A nanobody against L-iditol 2-dehydrogenase from Pseudomonadota

The surface this nanobody covered on L-iditol 2-dehydrogenase consisted of an exposed strand, the helices on either side of it and nearby loops. The binder's CDR3 lay along the strand and one helix, while its framework and CDR2 rested against the other. All structures and outcomes here were computed, and none was measured.

Target sequence: MKLKHKVAIVTGAAGGIGLAVARRYLAEGARCLLVDLRLSPELQALAGGPDADNTALLAADIGKRDDIEHIVRAATERFGRVDILYNNAALFDLAPLLEASWDSYERLFAVNVKGMFFLMQVAARQMAAQGEGGKIINLSSQAGRRGEALVAHYCASKAAVISYTQSAALALAPHGINVNAIAPGVVDTPMWDQVDAQFARYEGLGPGEKKRRVGAAVPLGRMGRPEDLCGAAVFLASADADYITAQTLNVDGGNWMS

Starting binder: QVQLVESGGGLVQAGGSLRLSCAASGRTSGIDGLGWFRQAQGKEREFVATIEVSGGTTYYTNSVKGRFTISRDDATNTVYLQMNSLKPEDTAIYYCAAILARRRGKGKSRLILYYWGQGTQVTVSS

Residues are numbered sequentially along each chain, without an antibody numbering scheme. Each variant was made from the current lead, the best design up to that point, and compared with it.

Variant 1. The binder's CDR3 was edited from G to T at position 105 and G to Y at position 107. With both adopted, the target was predicted to be held more weakly. G105 had only grazed target H70, and G107 had grazed target D66, D67 and H70. The variant had no reliable pose. Glycine permits tight turns and takes little room, so either replacement may have disturbed the loop. The starting design remained the current lead.

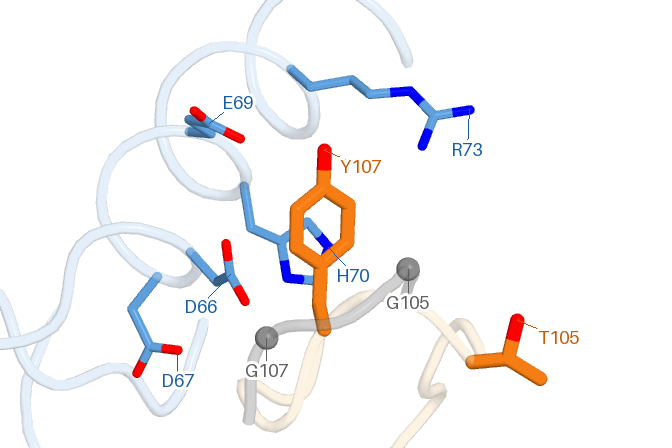
G to T at 105 and G to Y at 107 near target D66, D67 and H70, with old side chains gray, new ones orange and target residues blue. Throughout, dashed lines are the polar contacts of just the one model drawn; the text counts only contacts that most of the models share.

Variant 2. Against the current lead, R to L at position 104 in CDR3 was predicted to make a better binder. R104 had formed a salt bridge with target E77 and a backbone hydrogen bond to target H70. L104 gave up the salt bridge but kept that bond, packed against H70 and added a backbone bond to target R73. Binder K106 also gained a backbone bond to H70. A close nonpolar fit on this helix apparently outweighed an exposed charge pair. The edit was carried forward.

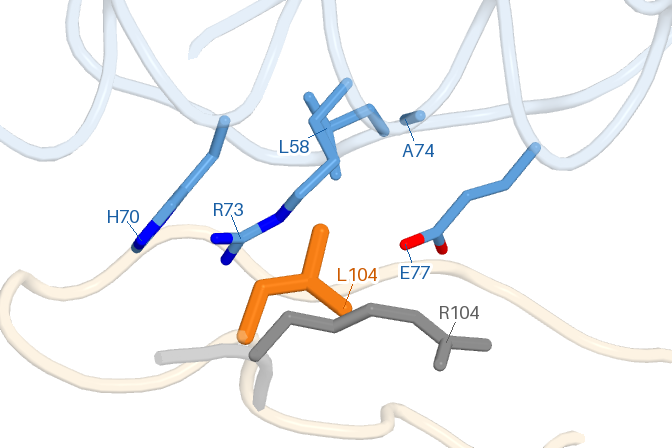
R to L at 104 beside target H70, R73 and E77.

Variant 3. The edits were E to R at position 52 in CDR2 and R to L at position 110 in CDR3. The computed reading was a probable large loss in affinity. E52 had made no consistent target contact, whereas R110 had paired backbone to backbone with A59 of the target strand. No dependable pose emerged, and the two edits could not be separated. Neither was kept.

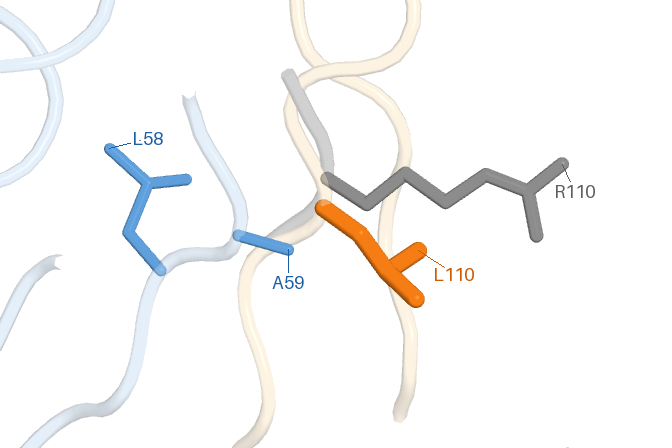
R to L at 110, one of the two edits, beside target L58 and A59.

Variant 4. The modelled effect on binding of G to Q at position 33 in CDR1, with R to L at position 110, was strongly detrimental. G33 had no stable contact with the target to lose. R110's pairing with target A59 could again not be confirmed, because the complex was too uncertain. Suspicion fell on the recurring leucine, and the current lead stood.

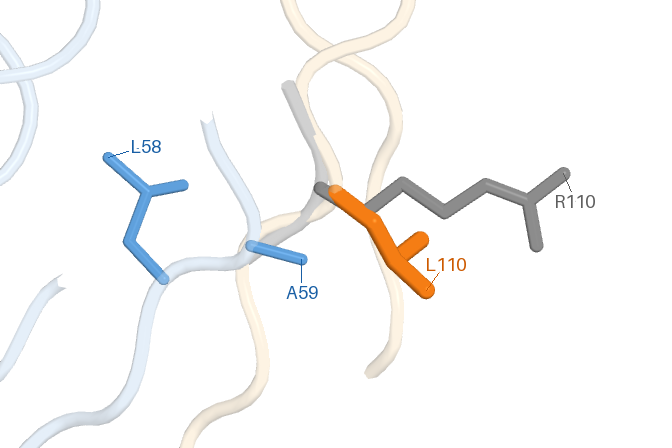
R to L at 110, made alongside G to Q at 33, near target L58 and A59.

Variant 5. With R to L at position 110 adopted alone, the target was expected to be held far more weakly. This edit was enough by itself to leave the binder without a credible pose, and it was dropped. The contacts did not explain why, since leucine can make the same backbone bond to target A59 that arginine had made.

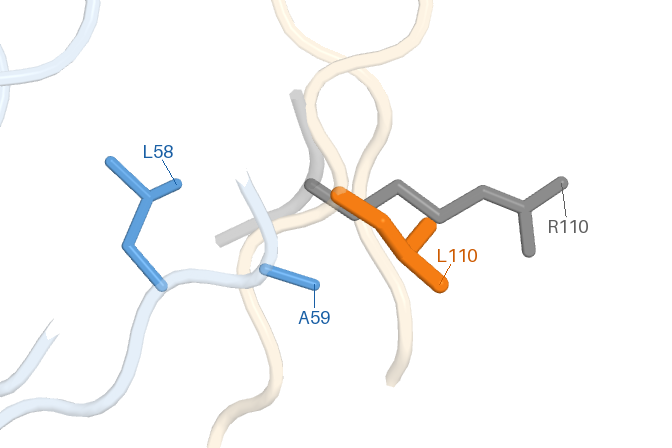
R to L at 110 alone, beside target L58 and A59.

Variant 6. K to R at position 106 in CDR3, together with R to L at position 110, was predicted to leave a far poorer binder than the current lead. K106 had packed on target D66 and bonded through its backbone to target H70. The edit at 106 preserved positive charge, but the pose was again unresolved. L110 could account for that, so little was learned about R106. Both edits were discarded.

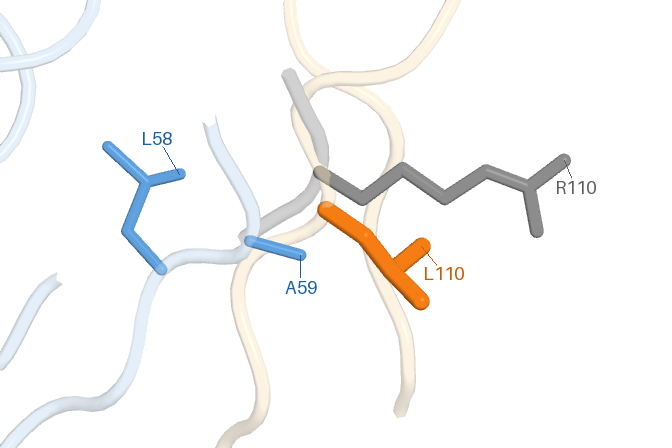
R to L at 110, made alongside K to R at 106, near target L58 and A59.

Variant 7. For K to S at position 108 and I to L at position 112, both in CDR3, the prediction was a probable gain in affinity. S108 kept lysine's backbone bond to target D67 and added a side-chain hydrogen bond to it, as suits a short hydroxyl beside a carboxylate. L112, like isoleucine, packed on target L39 and L57 and paired with the L57 backbone. Binder S109 stopped packing on D67. The new bond was a plausible cause, though neither edit was tested alone. Both entered the current lead.

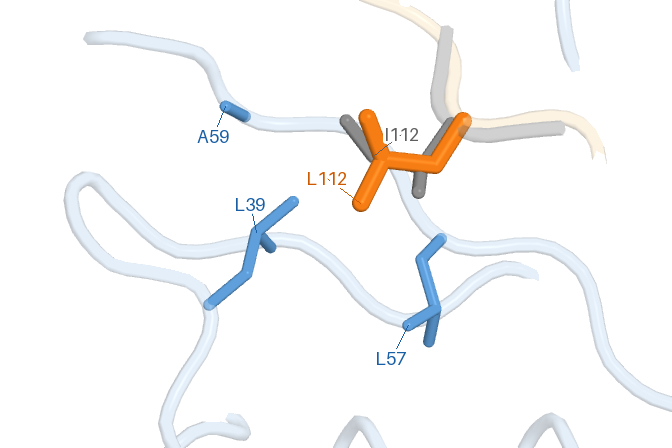
I to L at 112, one of the two edits, beside target L39, L57 and A59.

Variant 8. The computed effect on binding of G to Y at position 107 and R to F at position 110 was strongly unfavorable. G107 had skimmed the target helix at D66, D67 and H70, and R110 had packed on and paired with target A59. As in variant 1, which also carried Y107, no trustworthy pose was found. Tyrosine may have crowded the helix, but phenylalanine's share was unclear. The current lead was unchanged.

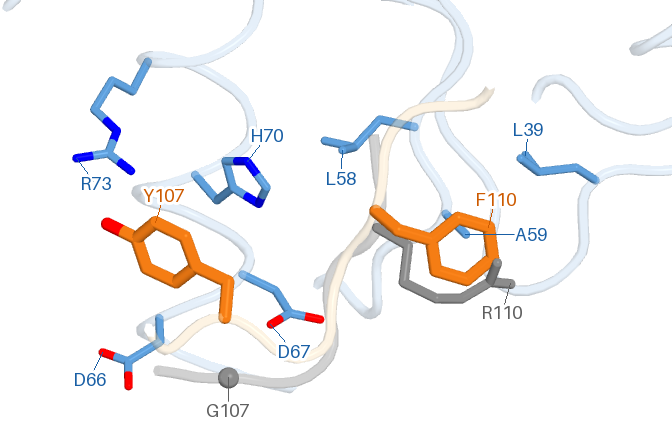
G to Y at 107 and R to F at 110 near target A59, D66, D67 and H70.

Variant 9. With S to A at position 109 and Y to I at position 114 adopted in CDR3, the target was predicted to be held more tightly. A109 lost serine's hydrogen bond to target H70 and its packing on target L58 and A60, but packed on D67 and H70 and kept the backbone bond to D67. Y114 had rested on target A47, whereas I114 met target Q44. The framework contacts shifted too: binder R45 packed on and bonded to target G48, binder F37 moved from G48 to target A45, and binder E44 and F47 left target P50 and A45, respectively. The smaller side chains may have let the binder settle differently. Both edits were kept.

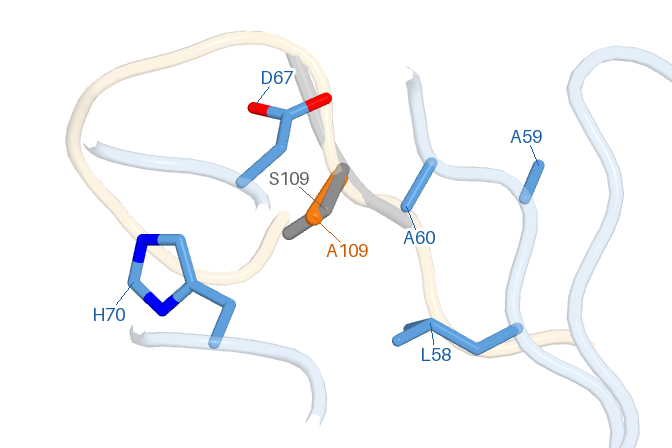
S to A at 109, one of the two edits, beside target A60, D67 and H70.

Variant 10. Against the current lead, L to W at position 104 and I to T at position 114 were predicted to give a much poorer binder. W104 extended leucine's packing on target L58 and H70 to R73 and A74, but lost the backbone bond to H70. The smaller, polar T114 had no lasting target contact, and binder L112 also left target Q44. The framework largely returned to its earlier contacts. Extra bulk on one helix apparently did not offset these losses, and neither edit was retained.

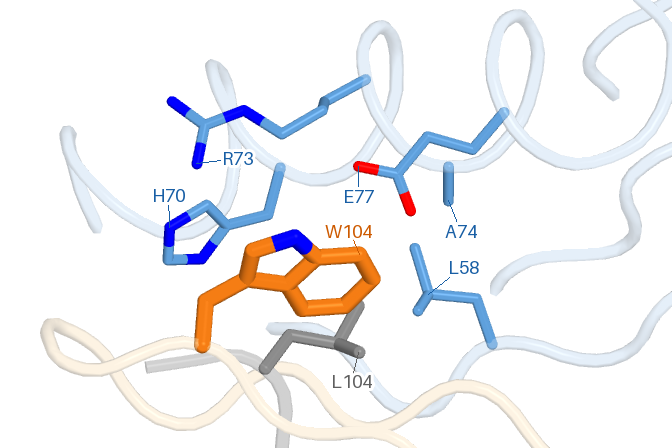
L to W at 104, one of the two edits, beside target L58, H70, R73 and A74.

Variant 11. For K to V at position 106 and S to D at position 108, the models indicated a probable loss in affinity. V106 preserved lysine's contacts with target D66 and H70. D108 formed a salt bridge with target K64 and kept the backbone bond to target D67, but lost serine's side-chain bond. Binder L112 and I114 left target Q44, and binder R45 stopped packing on target G48. Repulsion from D67, or removal of a positive charge near D66, may have contributed. The current lead stayed.

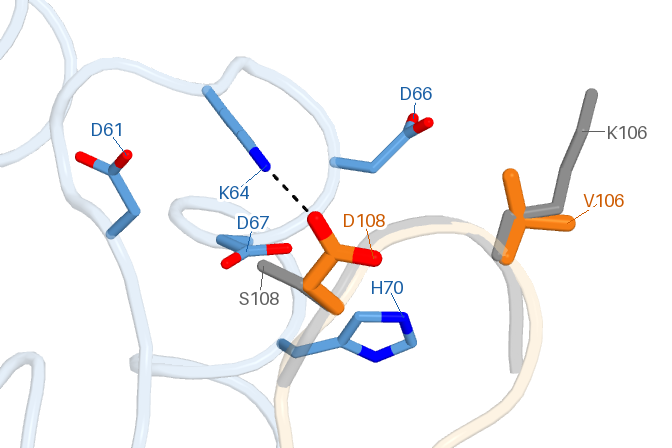
K to V at 106 and S to D at 108 near target K64, D66 and D67.

Variant 12. The predicted effect on binding of I to V at position 99 and G to T at position 105, both in CDR3, was detrimental. Before and after, position 99 only brushed target Q44 and position 105 only brushed target H70. Neighboring binder L104, however, lost its packing on target L58 and its backbone bond to H70. Threonine may have altered the turn without supplying a replacement bond. The pair was set aside.

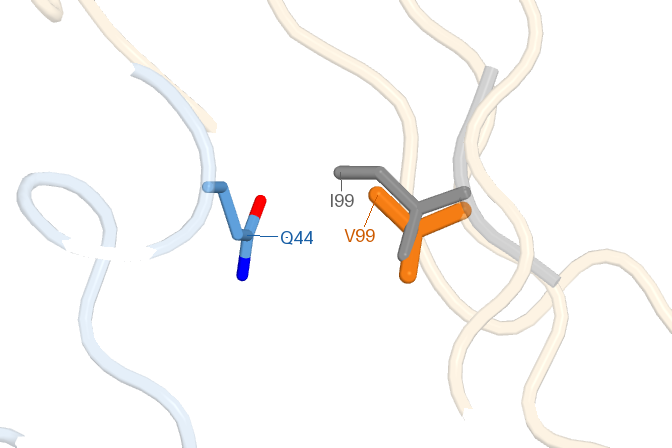
I to V at 99, one of the two edits, beside target Q44.

Variant 13. With G to P at position 105 and R to F at position 110 adopted, the target was expected to be held more tightly. Where glycine had hardly touched, P105 made a backbone bond to target H70. F110 kept arginine's pairing with target A59 and packed against it, and binder A109 gained packing on target A60. Binder L104 lost the same contacts as in variant 12, but here proline supplied a bond and may have stiffened the turn. Both edits were carried forward, with the credit unassigned. The tolerance of F110 pointed to Y107 as the likelier problem in variant 8.

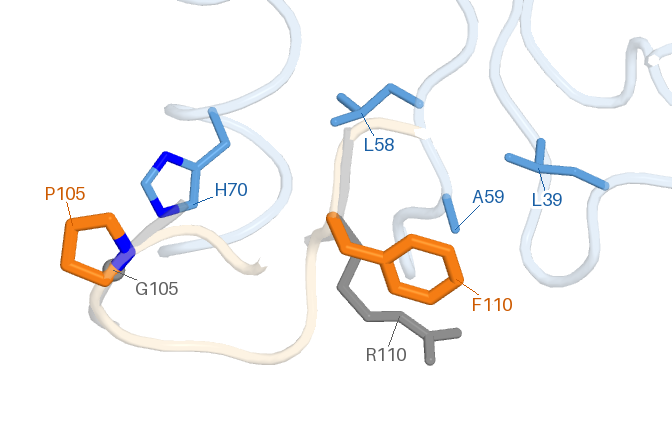
G to P at 105 and R to F at 110 near target L58, A59 and H70.

Variant 14. Against the current lead, I to D at position 114 was predicted to leave a far poorer binder. I114 had packed on target Q44, and with aspartate there was no convincing pose. A charge was probably costly to bury in a spot that had accommodated tyrosine and isoleucine. The edit was not kept.

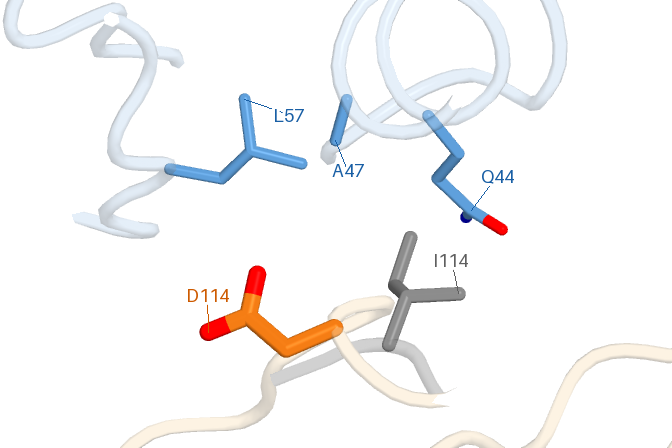
I to D at 114 near target Q44, A47 and L57, with the variant laid onto the earlier design's pose.

The best design overall was variant 13, which combined L104, P105, S108, A109, F110, L112 and I114. It was predicted to bind far better than the start, with a confidently modelled interface.

Final binder: QVQLVESGGGLVQAGGSLRLSCAASGRTSGIDGLGWFRQAQGKEREFVATIEVSGGTTYYTNSVKGRFTISRDDATNTVYLQMNSLKPEDTAIYYCAAILARRLPKGSAFLLLIYWGQGTQVTVSS

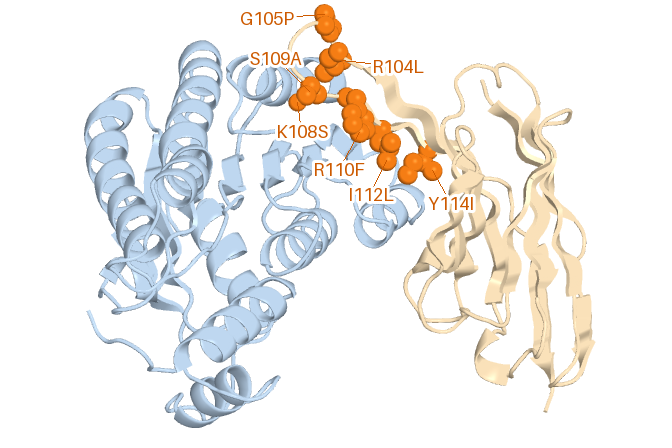
The whole final complex, with the target pale blue, the binder pale orange and side chains differing from the start as orange spheres.

The predictions favored a CDR3 whose backbone paired with the target strand, through binder 110 at A59 and binder 112 at L57, with leucine at 112 covering target L39 and L57. Along the target's D66, D67 and H70 helix, they favored leucine at 104, proline at 105, lysine retained at 106, glycine at 107, serine at 108 and alanine at 109, with many bonds coming from the backbone. On the other helix, target Q44 suited a nonpolar residue at binder 114, while framework F37, R45, F47 and W116 covered the stretch from target P41 to G48.

The clearest edits to avoid were leucine at 110, where arginine and phenylalanine were both accommodated, and aspartate at 114. Tyrosine at 107, threonine at 105 or 114, tryptophan at 104 and aspartate at 108 were disfavored only in combination with other edits. Overall, the predictions favored close packing and backbone hydrogen bonds over salt bridges from CDR3.